# Side-chain replacements in an antibody Fv against an XRE family regulator

A small protein with many charged side chains poses a chemical problem for an antibody. Burying nonpolar surface favors association, but any polar group buried along with it gives up water and needs a new partner. The target here is an XRE family transcriptional regulator from Bacillales, possibly a single domain of that protein. All structures and binding effects described below are predicted by computation, and none is measured.

Target sequence: MPINGYPKFKSYLVEFGIRQEEVAEILGMSREKLNTILNGRRNADFSMSEIIVLADRFKWSPEDVDRIFFTQNVANMQR

Starting Fv: VH: EVKLEESGGGLVQPGGSMKLSCVASGFNSLPYIMNWVRQSPEKGLDWVAEIKKTLDGIVTHYAESVKGRFTISRDDSKNSVYLQMNNLRPEDTGIYYCTPNIFDKNYWGQGTLVTVSA VL: DVVMTQTPLSLPVSLGDQASISCRSSQSLLTVFGIIRLHWFLQKPGQSPKLLIYKASNRASGVPERFSGSGSGTDFTLKISRVEAEDLGVYFCSQDYQTPYTFGGGTKLEIK

Predicted structure:
């Protein structure tokens, strides 16, 4: 369970101009639910099926998936 | 609704140069992975190049037949993809398409014809 | 490189017939995420290719139900249950599993 949500994914979205609304549409969920997941609120998380849909849509490598969803965010730990 | 429009093709002599453009409209943003694919009677459909936005920046890949001669680039502020083609050969002749690696619907445009002939 | 082999090269049919087109890849197109990176396109005379089937078995938007795709691993099939005049043209399979991305040589569906 990610403690601080998904900061690498959020950074990717910002850097490449991808709106959270677009991600919510891809996943078939509300913008509000997506925001809760991305910020790590209420123990909300992506399901494995949702991660696979995202990985397919963005054509992520297994390393990308690991860095986004399973590796602690190094940026949040730096001063 | 969504459209990819290729342009910049034409007649060029062997050894010449040409720059193709692809403008995406109806997208909120240019797809993260864009490709050039060409088609000729002799070779059929033939992938040329890929430009991909990754966690570590922009990555490009090229077919072996065009490495060192062609350069793919993108300008996200203009929703555009480009293919700079140098030292053109007759075997580069074909219709050039730009396409994403997204398959929720059809994204093929009309293409732009490149003819390399003396 | 992943080699894509299509058969037959030409498939003459009568309208209303079932048609079946084969595509074989030189290696598996199944990703570690369980996604098959095999797609089918139709190119009608004088037109650009158009997406027909993606990820082996999914029909693209607006594609009639008479088109179906199947297969896994290295062997893939496109079927047309009842051929109509608008289905005539050249069918291509493709892979975007790994670069260089590659295409089959095409299958021309034509009237007997």
């Amino acid at each position: 369970m990610p403690i601080n949500g998904y900061p690498k994914f959020k950074s990717y979205l910002v850097e490449f101009g991808i709106r959270q609304e677009e991600v919510a549409e891809i996943l078939g969920m509300s913008r509000e639910k997506l925001n809760t997941i991305l910020n790590g609120r209420r123990n909300a998380d992506f399901s494995m099926s949702e991660i696979i849909v995202l990985a397919d849509r963005f054509k992520w490598s297994p390393e990308d998936v690991d860095r986004i969803f399973f590796t602690q965010n190094v940026a949040n730990m730096q001063r | 609704e969504v459209k990819l429009e290729e342009s910049g093709g034409g007649l060029v002599q062997p050894g010449g140069s040409m720059k193709l453009s692809c403008v995406a409209s109806g997208f909120n943003s240019l797809p993260y992975i864009m490709n050039w694919v060409r088609q000729s009677p002799e070779k059929g459909l033939d992938w040329v190049a890929e430009i991909k936005k990754t966690l570590d920046g922009i990555v490009t890949h090229y077919a072996e037949s065009v490495k060192g001669r062609f350069t793919i680039s993108r300008d996200d502020s203009k929703n555009s993809v480009y293919l700079q083609m140098n030292n053109l050969r007759p075997e580069d002749t074909g219709i050039y398409y730009c396409t994403p690696n997204i398959f929720d619907k059809n994204y093929w445009g009309q293409g732009t014809l490149v003819t390399v002939s003396a | 490189d992943v080699v894509m082999t299509q058969t037959p090269l030409s498939l003459p049919v009568s309208l209303g017939d079932q048609a079946s087109i084969s595509c074989r890849s030189s290696q598996s197109l199944l990703t570690v995420f369980g996604i098959i990176r095999l797609h089918w396109f139709l190119q009608k005379p004088g037109q650009s290719p158009k997406l027909l089937i993606y990820k082996a078995s999914n029909r693209a938007s607006g594609v009639p139900e008479r088109f179906s795709g199947s297969g896994s691993g290295t062997d893939f099939t496109l079927k047309i249950s009842r051929v109509e005049a608008e289905d005539l043209g050249v069918y291509f399979c493709s892979q975007d599993y790994q670069t260089p991305y590659t295409f089959g040589g095409g299958t021309k569906l034509e009237i007997k």

Numbering is sequential along each chain and follows no antibody convention. Each variant is compared with the parent sequence, meaning the best design up to that point. The first parent is the starting Fv, which has no reliably modelled position on the target.

## 1. Heavy-chain K52W and L55K

Against the parent sequence, the variant with heavy-chain K52W and L55K loses on predicted affinity. These CDR-H2 replacements trade a positive charge for a large aromatic ring at one position and a nonpolar side chain for a charge at the other. Neither design docks with confidence, so no contact can account for the loss.

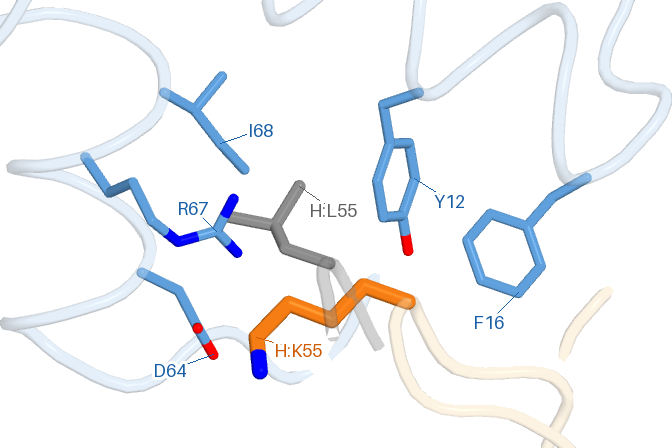
Heavy-chain L55K is shown near target Y12, F16, D64, R67 and I68, with the old side chain gray, the new one orange and target residues blue. In every panel, a dashed line is a polar contact in that particular model; the discussion ignores those that don't recur across predictions.

## 2. Heavy-chain L55K and D56R

With heavy-chain L55K and D56R in place, the target is predicted to be engaged worse than by the parent sequence. CDR-H2 becomes considerably more positive, losing a leucine and an acid. The binding geometry remains uncertain. Both variants so far share L55K, but neither tests it alone.

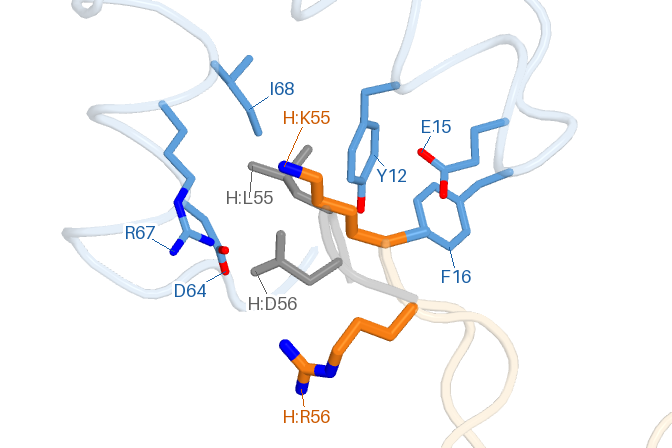
Heavy-chain L55K and D56R are shown with target Y12, E15, F16, D64, R67 and I68.

## 3. Light-chain F33V and D96Y

The computed consequence of light-chain F33V and D96Y is weakened binding. CDR-L1 gives up an aromatic ring for a small branched side chain, while CDR-L3 gains a ring in place of an acid. Again the model settles on no dependable arrangement, leaving the cause open.

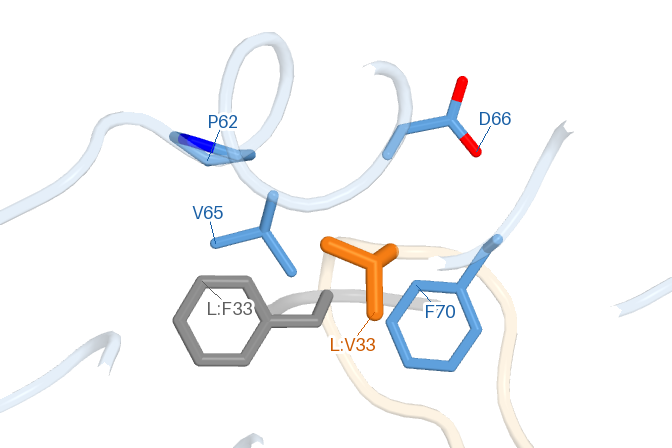
Light-chain F33V is shown with target P62, V65, D66 and F70, with the old binder laid onto the new pose.

## 4. Light-chain R37W and K55Y

The variant with light-chain R37W and K55Y falls behind the parent sequence in predicted affinity. Aromatic residues replace two positive charges, in CDR-L1 and CDR-L2 respectively. The added ring surface produces no credible docking, and the starting Fv remains the parent.

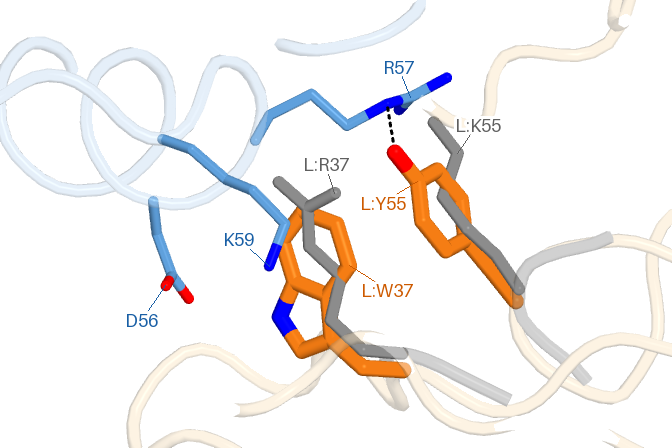
Light-chain R37W and K55Y are shown with target D56, R57 and K59, with the old binder laid onto the new pose.

## 5. Heavy-chain I102L and light-chain D96E

With heavy-chain I102L and light-chain D96E in place, the target is engaged about as well as by the parent sequence in the prediction. Both replacements are conservative, yet contacts can now be assigned. In CDR-H3, L102 grazes target R57. In CDR-L3, the longer acid E96 lies against target K59 and forms a salt bridge with it. This pairing brings no clear overall gain, and the replacements are not kept.

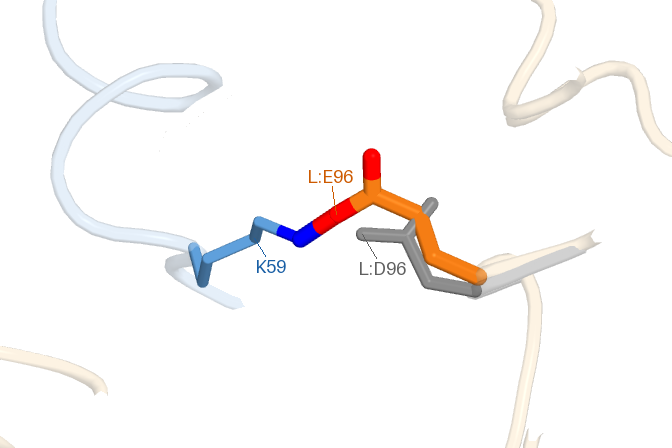
Light-chain D96E is shown with target K59.

## 6. Light-chain T31D and F33W

The predicted consequence of light-chain T31D and F33W is strengthened binding. Where the parent has no reliable pose, W33 in CDR-L1 now packs against target I52, A55, P62 and V65 and hydrogen-bonds to the backbone of target W60. Tryptophan plausibly suits this patch because it offers a broad nonpolar face along with a ring NH. Light-chain D31 makes no lasting contact, although an indirect contribution cannot be excluded. Both replacements are carried forward.

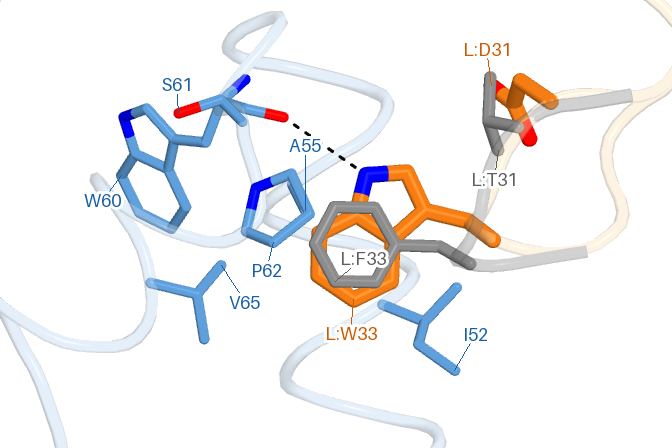
Light-chain F33W and T31D are shown with target I52, A55, W60, S61, P62 and V65.

## 7. Heavy-chain Y32F and light-chain R37Q

Against the parent sequence, the variant with heavy-chain Y32F and light-chain R37Q wins on predicted affinity by a large margin. In CDR-H1, Y32 rests on target I18 and F58, and F32 keeps both while adding target F16. In CDR-L1, R37 forms a salt bridge with target D56 but also sits near the positive target K59. Neutral Q37 hydrogen-bonds to the same aspartate without that repulsion.

Wider nonpolar packing and relief of charge conflict could each contribute. The gain comes even though light-chain D31 now approaches the like-charged target D56 and light-chain D96 loses a backbone hydrogen bond with target K59. This variant becomes the parent.

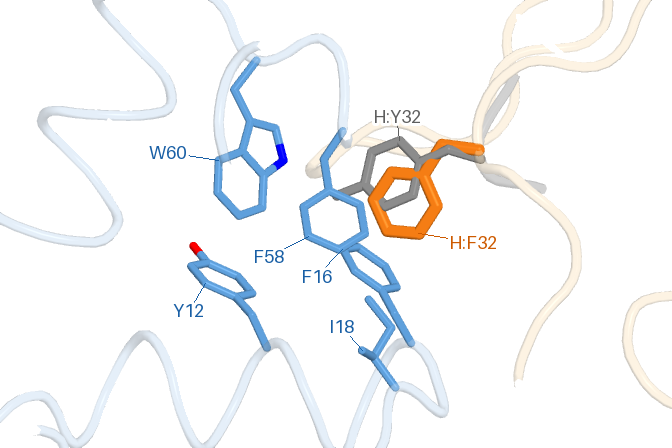
Heavy-chain Y32F is shown with target Y12, F16, I18, F58 and W60.

## 8. Heavy-chain S29N and F32M

With heavy-chain S29N and F32M in place, predicted engagement of the target matches that of the parent sequence. Within CDR-H1, S29 hydrogen-bonds to target E22, whereas N29 bonds to the backbone of target G17. M32 covers target F16, I18 and F58 just as F32 does, suggesting that a flexible nonpolar side chain can stand in for the ring. The parent is retained.

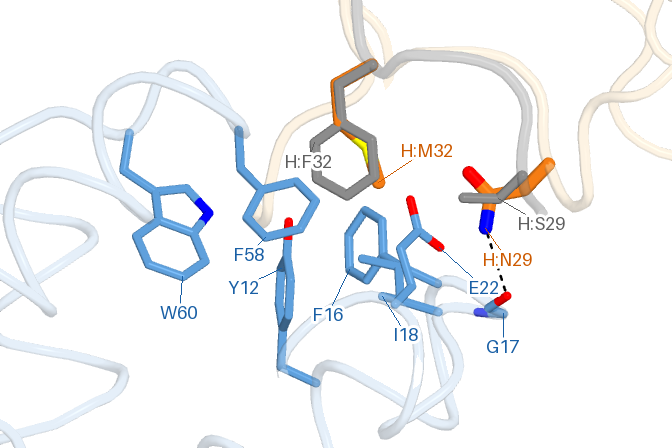
Heavy-chain F32M and S29N are shown with target Y12, F16, G17, I18, E22, F58 and W60.

## 9. Heavy-chain S29I and N101R

The computed consequence of heavy-chain S29I and N101R is greatly strengthened binding. The direct contacts do not explain it. I29 gives up the serine's hydrogen bond to target E22 and finds no stable partner. In CDR-H3, N101 only brushes target K59, and R101 only brushes target R57 and K59.

The neighboring heavy-chain residues do change. N28 gains a hydrogen bond to the backbone of target G17, and L30 and P31 settle against target F16. Meanwhile, F32 leaves target F16 and I18, and L55 leaves target D64. A better seating of CDR-H1 may underlie the gain, though it cannot be assigned to either replacement. Both are carried forward.

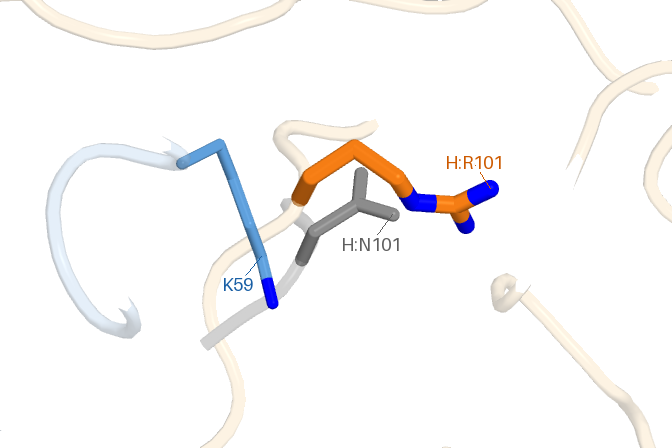
Heavy-chain N101R is shown with target K59.

## 10. Heavy-chain K53Q and light-chain D96L

The variant with heavy-chain K53Q and light-chain D96L loses heavily to the parent sequence on predicted affinity. K53 in CDR-H2 lies against target F16 and forms a salt bridge with target E15. Glutamine keeps the packing but has no charge for the bridge. Light-chain D96 has only a marginal contact with target K59, and L96 has no persistent one. The missing salt bridge is the likeliest cause, and new packing of heavy-chain L55 against target D64 and I68 does not make up the loss.

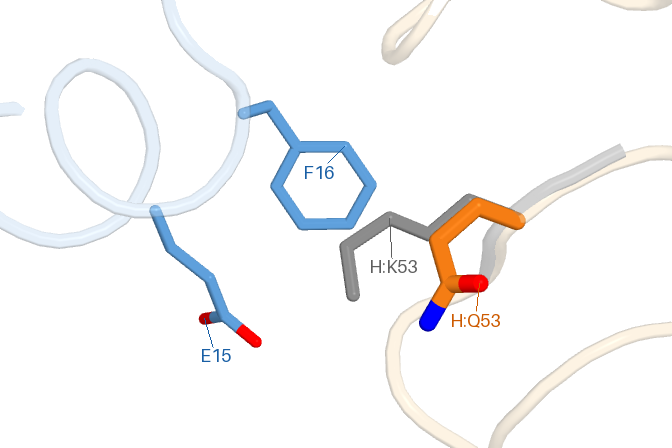
Heavy-chain K53Q is shown with target E15 and F16.

## 11. Heavy-chain F32G and light-chain I35M

With heavy-chain F32G and light-chain I35M in place, the target is expected to be engaged worse than by the parent sequence. Glycine removes the packing of F32 against target F58 and may loosen CDR-H1. In CDR-L1, M35 rests on target D56 as I35 does. Elsewhere, heavy-chain L55 gains contact with target D64, and light-chain K55 comes near the like-charged target K59. The lost ring and this repulsion are both plausible costs.

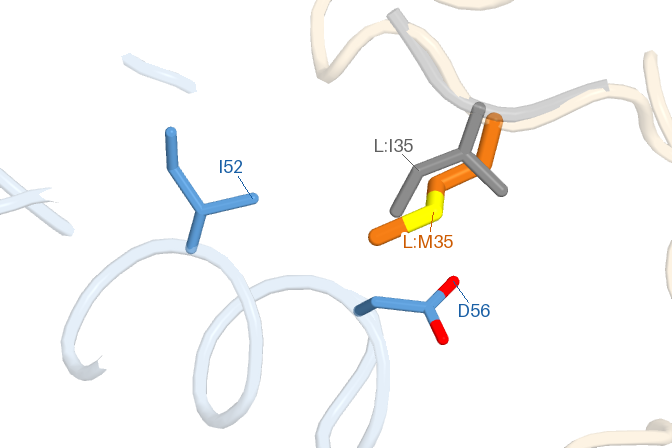
Light-chain I35M is shown with target I52 and D56.

## 12. Heavy-chain F32Y and light-chain W33F

The predicted consequence of heavy-chain F32Y and light-chain W33F, both returns to starting residues, is preserved binding. Heavy-chain Y32 keeps target F58, adds packing against target R57, and hydrogen-bonds to target E22 and R57. Light-chain F33 covers target I52, A55, S61, P62 and V65 as W33 does, but cannot bond to the backbone of target W60. The gains may offset the loss, or both positions may simply accept either ring in this background. The parent is unchanged.

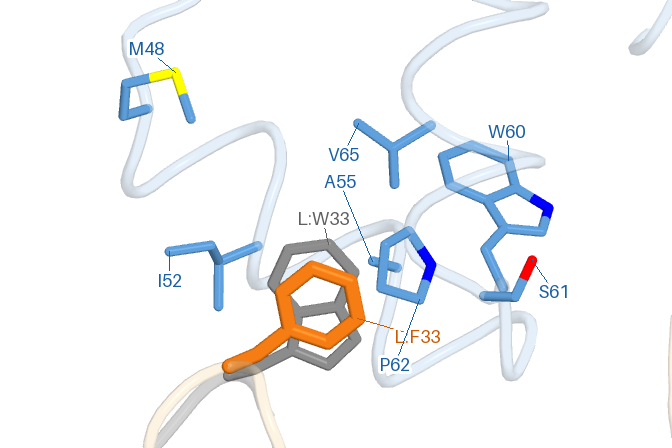
Light-chain W33F is shown with target M48, I52, A55, W60, S61, P62 and V65.

## 13. Light-chain W33E and Q37G

Against the parent sequence, the variant with light-chain W33E and Q37G loses by a wide margin on predicted affinity. It no longer docks reliably. Glutamate substitutes a charge for the ring covering the largely nonpolar patch around target I52 and V65, and glycine removes the side chain that hydrogen-bonds to target D56. Either change could undermine the hold of CDR-L1.

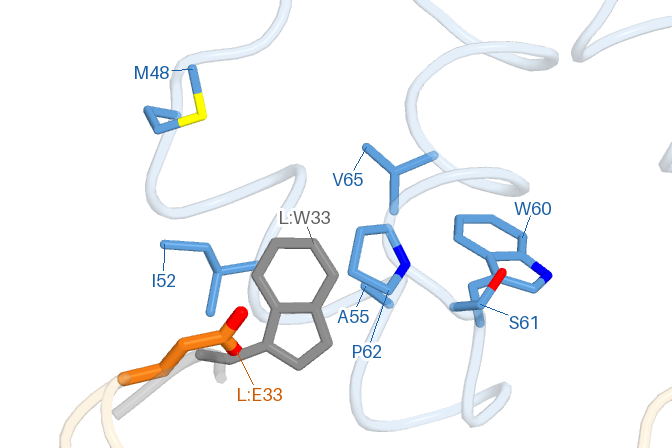
Light-chain W33E is shown with target M48, I52, A55, W60, S61, P62 and V65.

## 14. Heavy-chain D104A and light-chain V32T

With heavy-chain D104A and light-chain V32T in place, modelled engagement of the target is worse than for the parent sequence. D104 in CDR-H3 forms a salt bridge with target R57, whereas alanine makes no steady contact. V32 in CDR-L1 packs against target P62, which the similarly shaped but more polar threonine scarcely reaches. Both an ionic and a nonpolar interaction suffer, and their shares of the loss are unresolved.

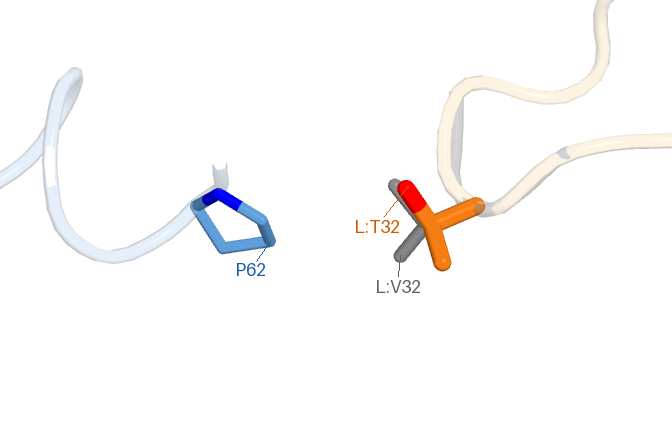
Light-chain V32T is shown with target P62.

## 15. Heavy-chain L30V and light-chain W33T

The computed consequence of heavy-chain L30V and light-chain W33T is sharply weakened binding. Heavy-chain V30 still packs against target F16. Light-chain T33, however, keeps only a glancing contact with target I52, giving up the tryptophan's broad packing and backbone hydrogen bond.

Light-chain V32 also loses target P62, and heavy-chain K53 loses its salt bridge to target E15, although heavy-chain N28 gains a hydrogen bond to the backbone of target F16. The pattern suggests that a large ring at light-chain position 33 helps to position the whole Fv.

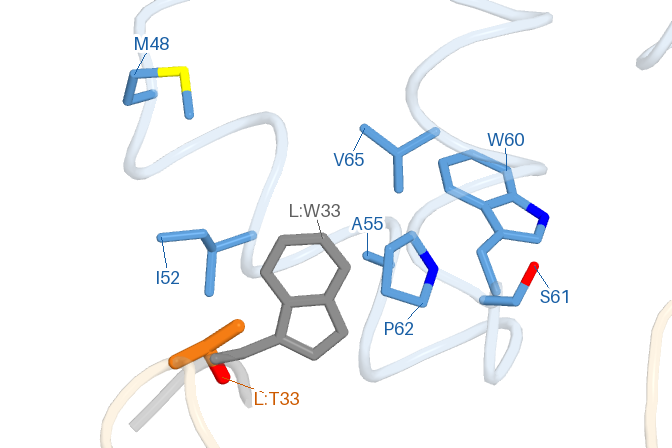
Light-chain W33T is shown with target M48, I52, A55, W60, S61, P62 and V65.

## 16. Heavy-chain P31E and K53A

The variant with heavy-chain P31E and K53A falls far below the parent sequence in predicted affinity, and its placement on the target becomes uncertain. In the parent, P31 packs against target F16, I18 and F58, a nonpolar cluster that probably accommodates glutamate poorly. Alanine cannot reproduce the salt bridge of K53 to target E15 and offers little surface to target F16. Both replacements tried at heavy-chain position 53 accompany large losses, though neither is tested alone.

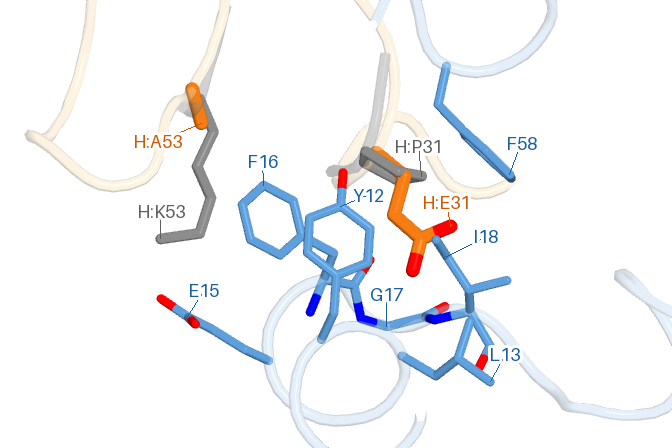
Heavy-chain P31E and K53A are shown with target Y12, L13, E15, F16, G17, I18 and F58, with the variant laid onto the earlier design's pose.

## The final design and what the target favors

Variant 9 is the best design overall, with a confidently modelled interface and predicted binding far stronger than that of the starting Fv. It carries heavy-chain S29I, Y32F and N101R and light-chain T31D, F33W and R37Q.

Final Fv: VH: EVKLEESGGGLVQPGGSMKLSCVASGFNILPFIMNWVRQSPEKGLDWVAEIKKTLDGIVTHYAESVKGRFTISRDDSKNSVYLQMNNLRPEDTGIYYCTPRIFDKNYWGQGTLVTVSA VL: DVVMTQTPLSLPVSLGDQASISCRSSQSLLDVWGIIQLHWFLQKPGQSPKLLIYKASNRASGVPERFSGSGSGTDFTLKISRVEAEDLGVYFCSQDYQTPYTFGGGTKLEIK

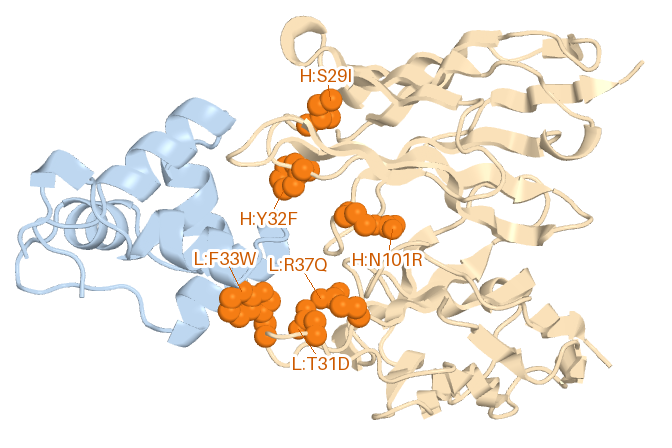
The whole final complex is shown with the target pale blue, the binder pale orange and the side chains that differ from the start as orange spheres.

The predictions favor covering two nonpolar patches. The one formed by target I52, A55, P62 and V65 suits an aromatic ring at light-chain position 33, supported by light-chain V32. The one formed by target F16, I18 and F58 suits heavy-chain L30 and P31 with a sizeable side chain at position 32, where phenylalanine, methionine and tyrosine all appear in variants that hold their own. Heavy-chain L55 extends this packing to target Y12 and R67.

Around these patches, the models favor complementary charges: heavy-chain K53 for target E15, heavy-chain D104 for target R57, and heavy-chain D56 for target R67. Target D56 pairs with light-chain K55 and accepts a hydrogen bond from the neutral light-chain Q37.

The predictions argue against small or charged residues at light-chain position 33, an acid at heavy-chain position 31, glycine at heavy-chain position 32, and removal of the charges at heavy-chain positions 53 and 104. Because every variant carries two replacements, these preferences are inferences for any single position.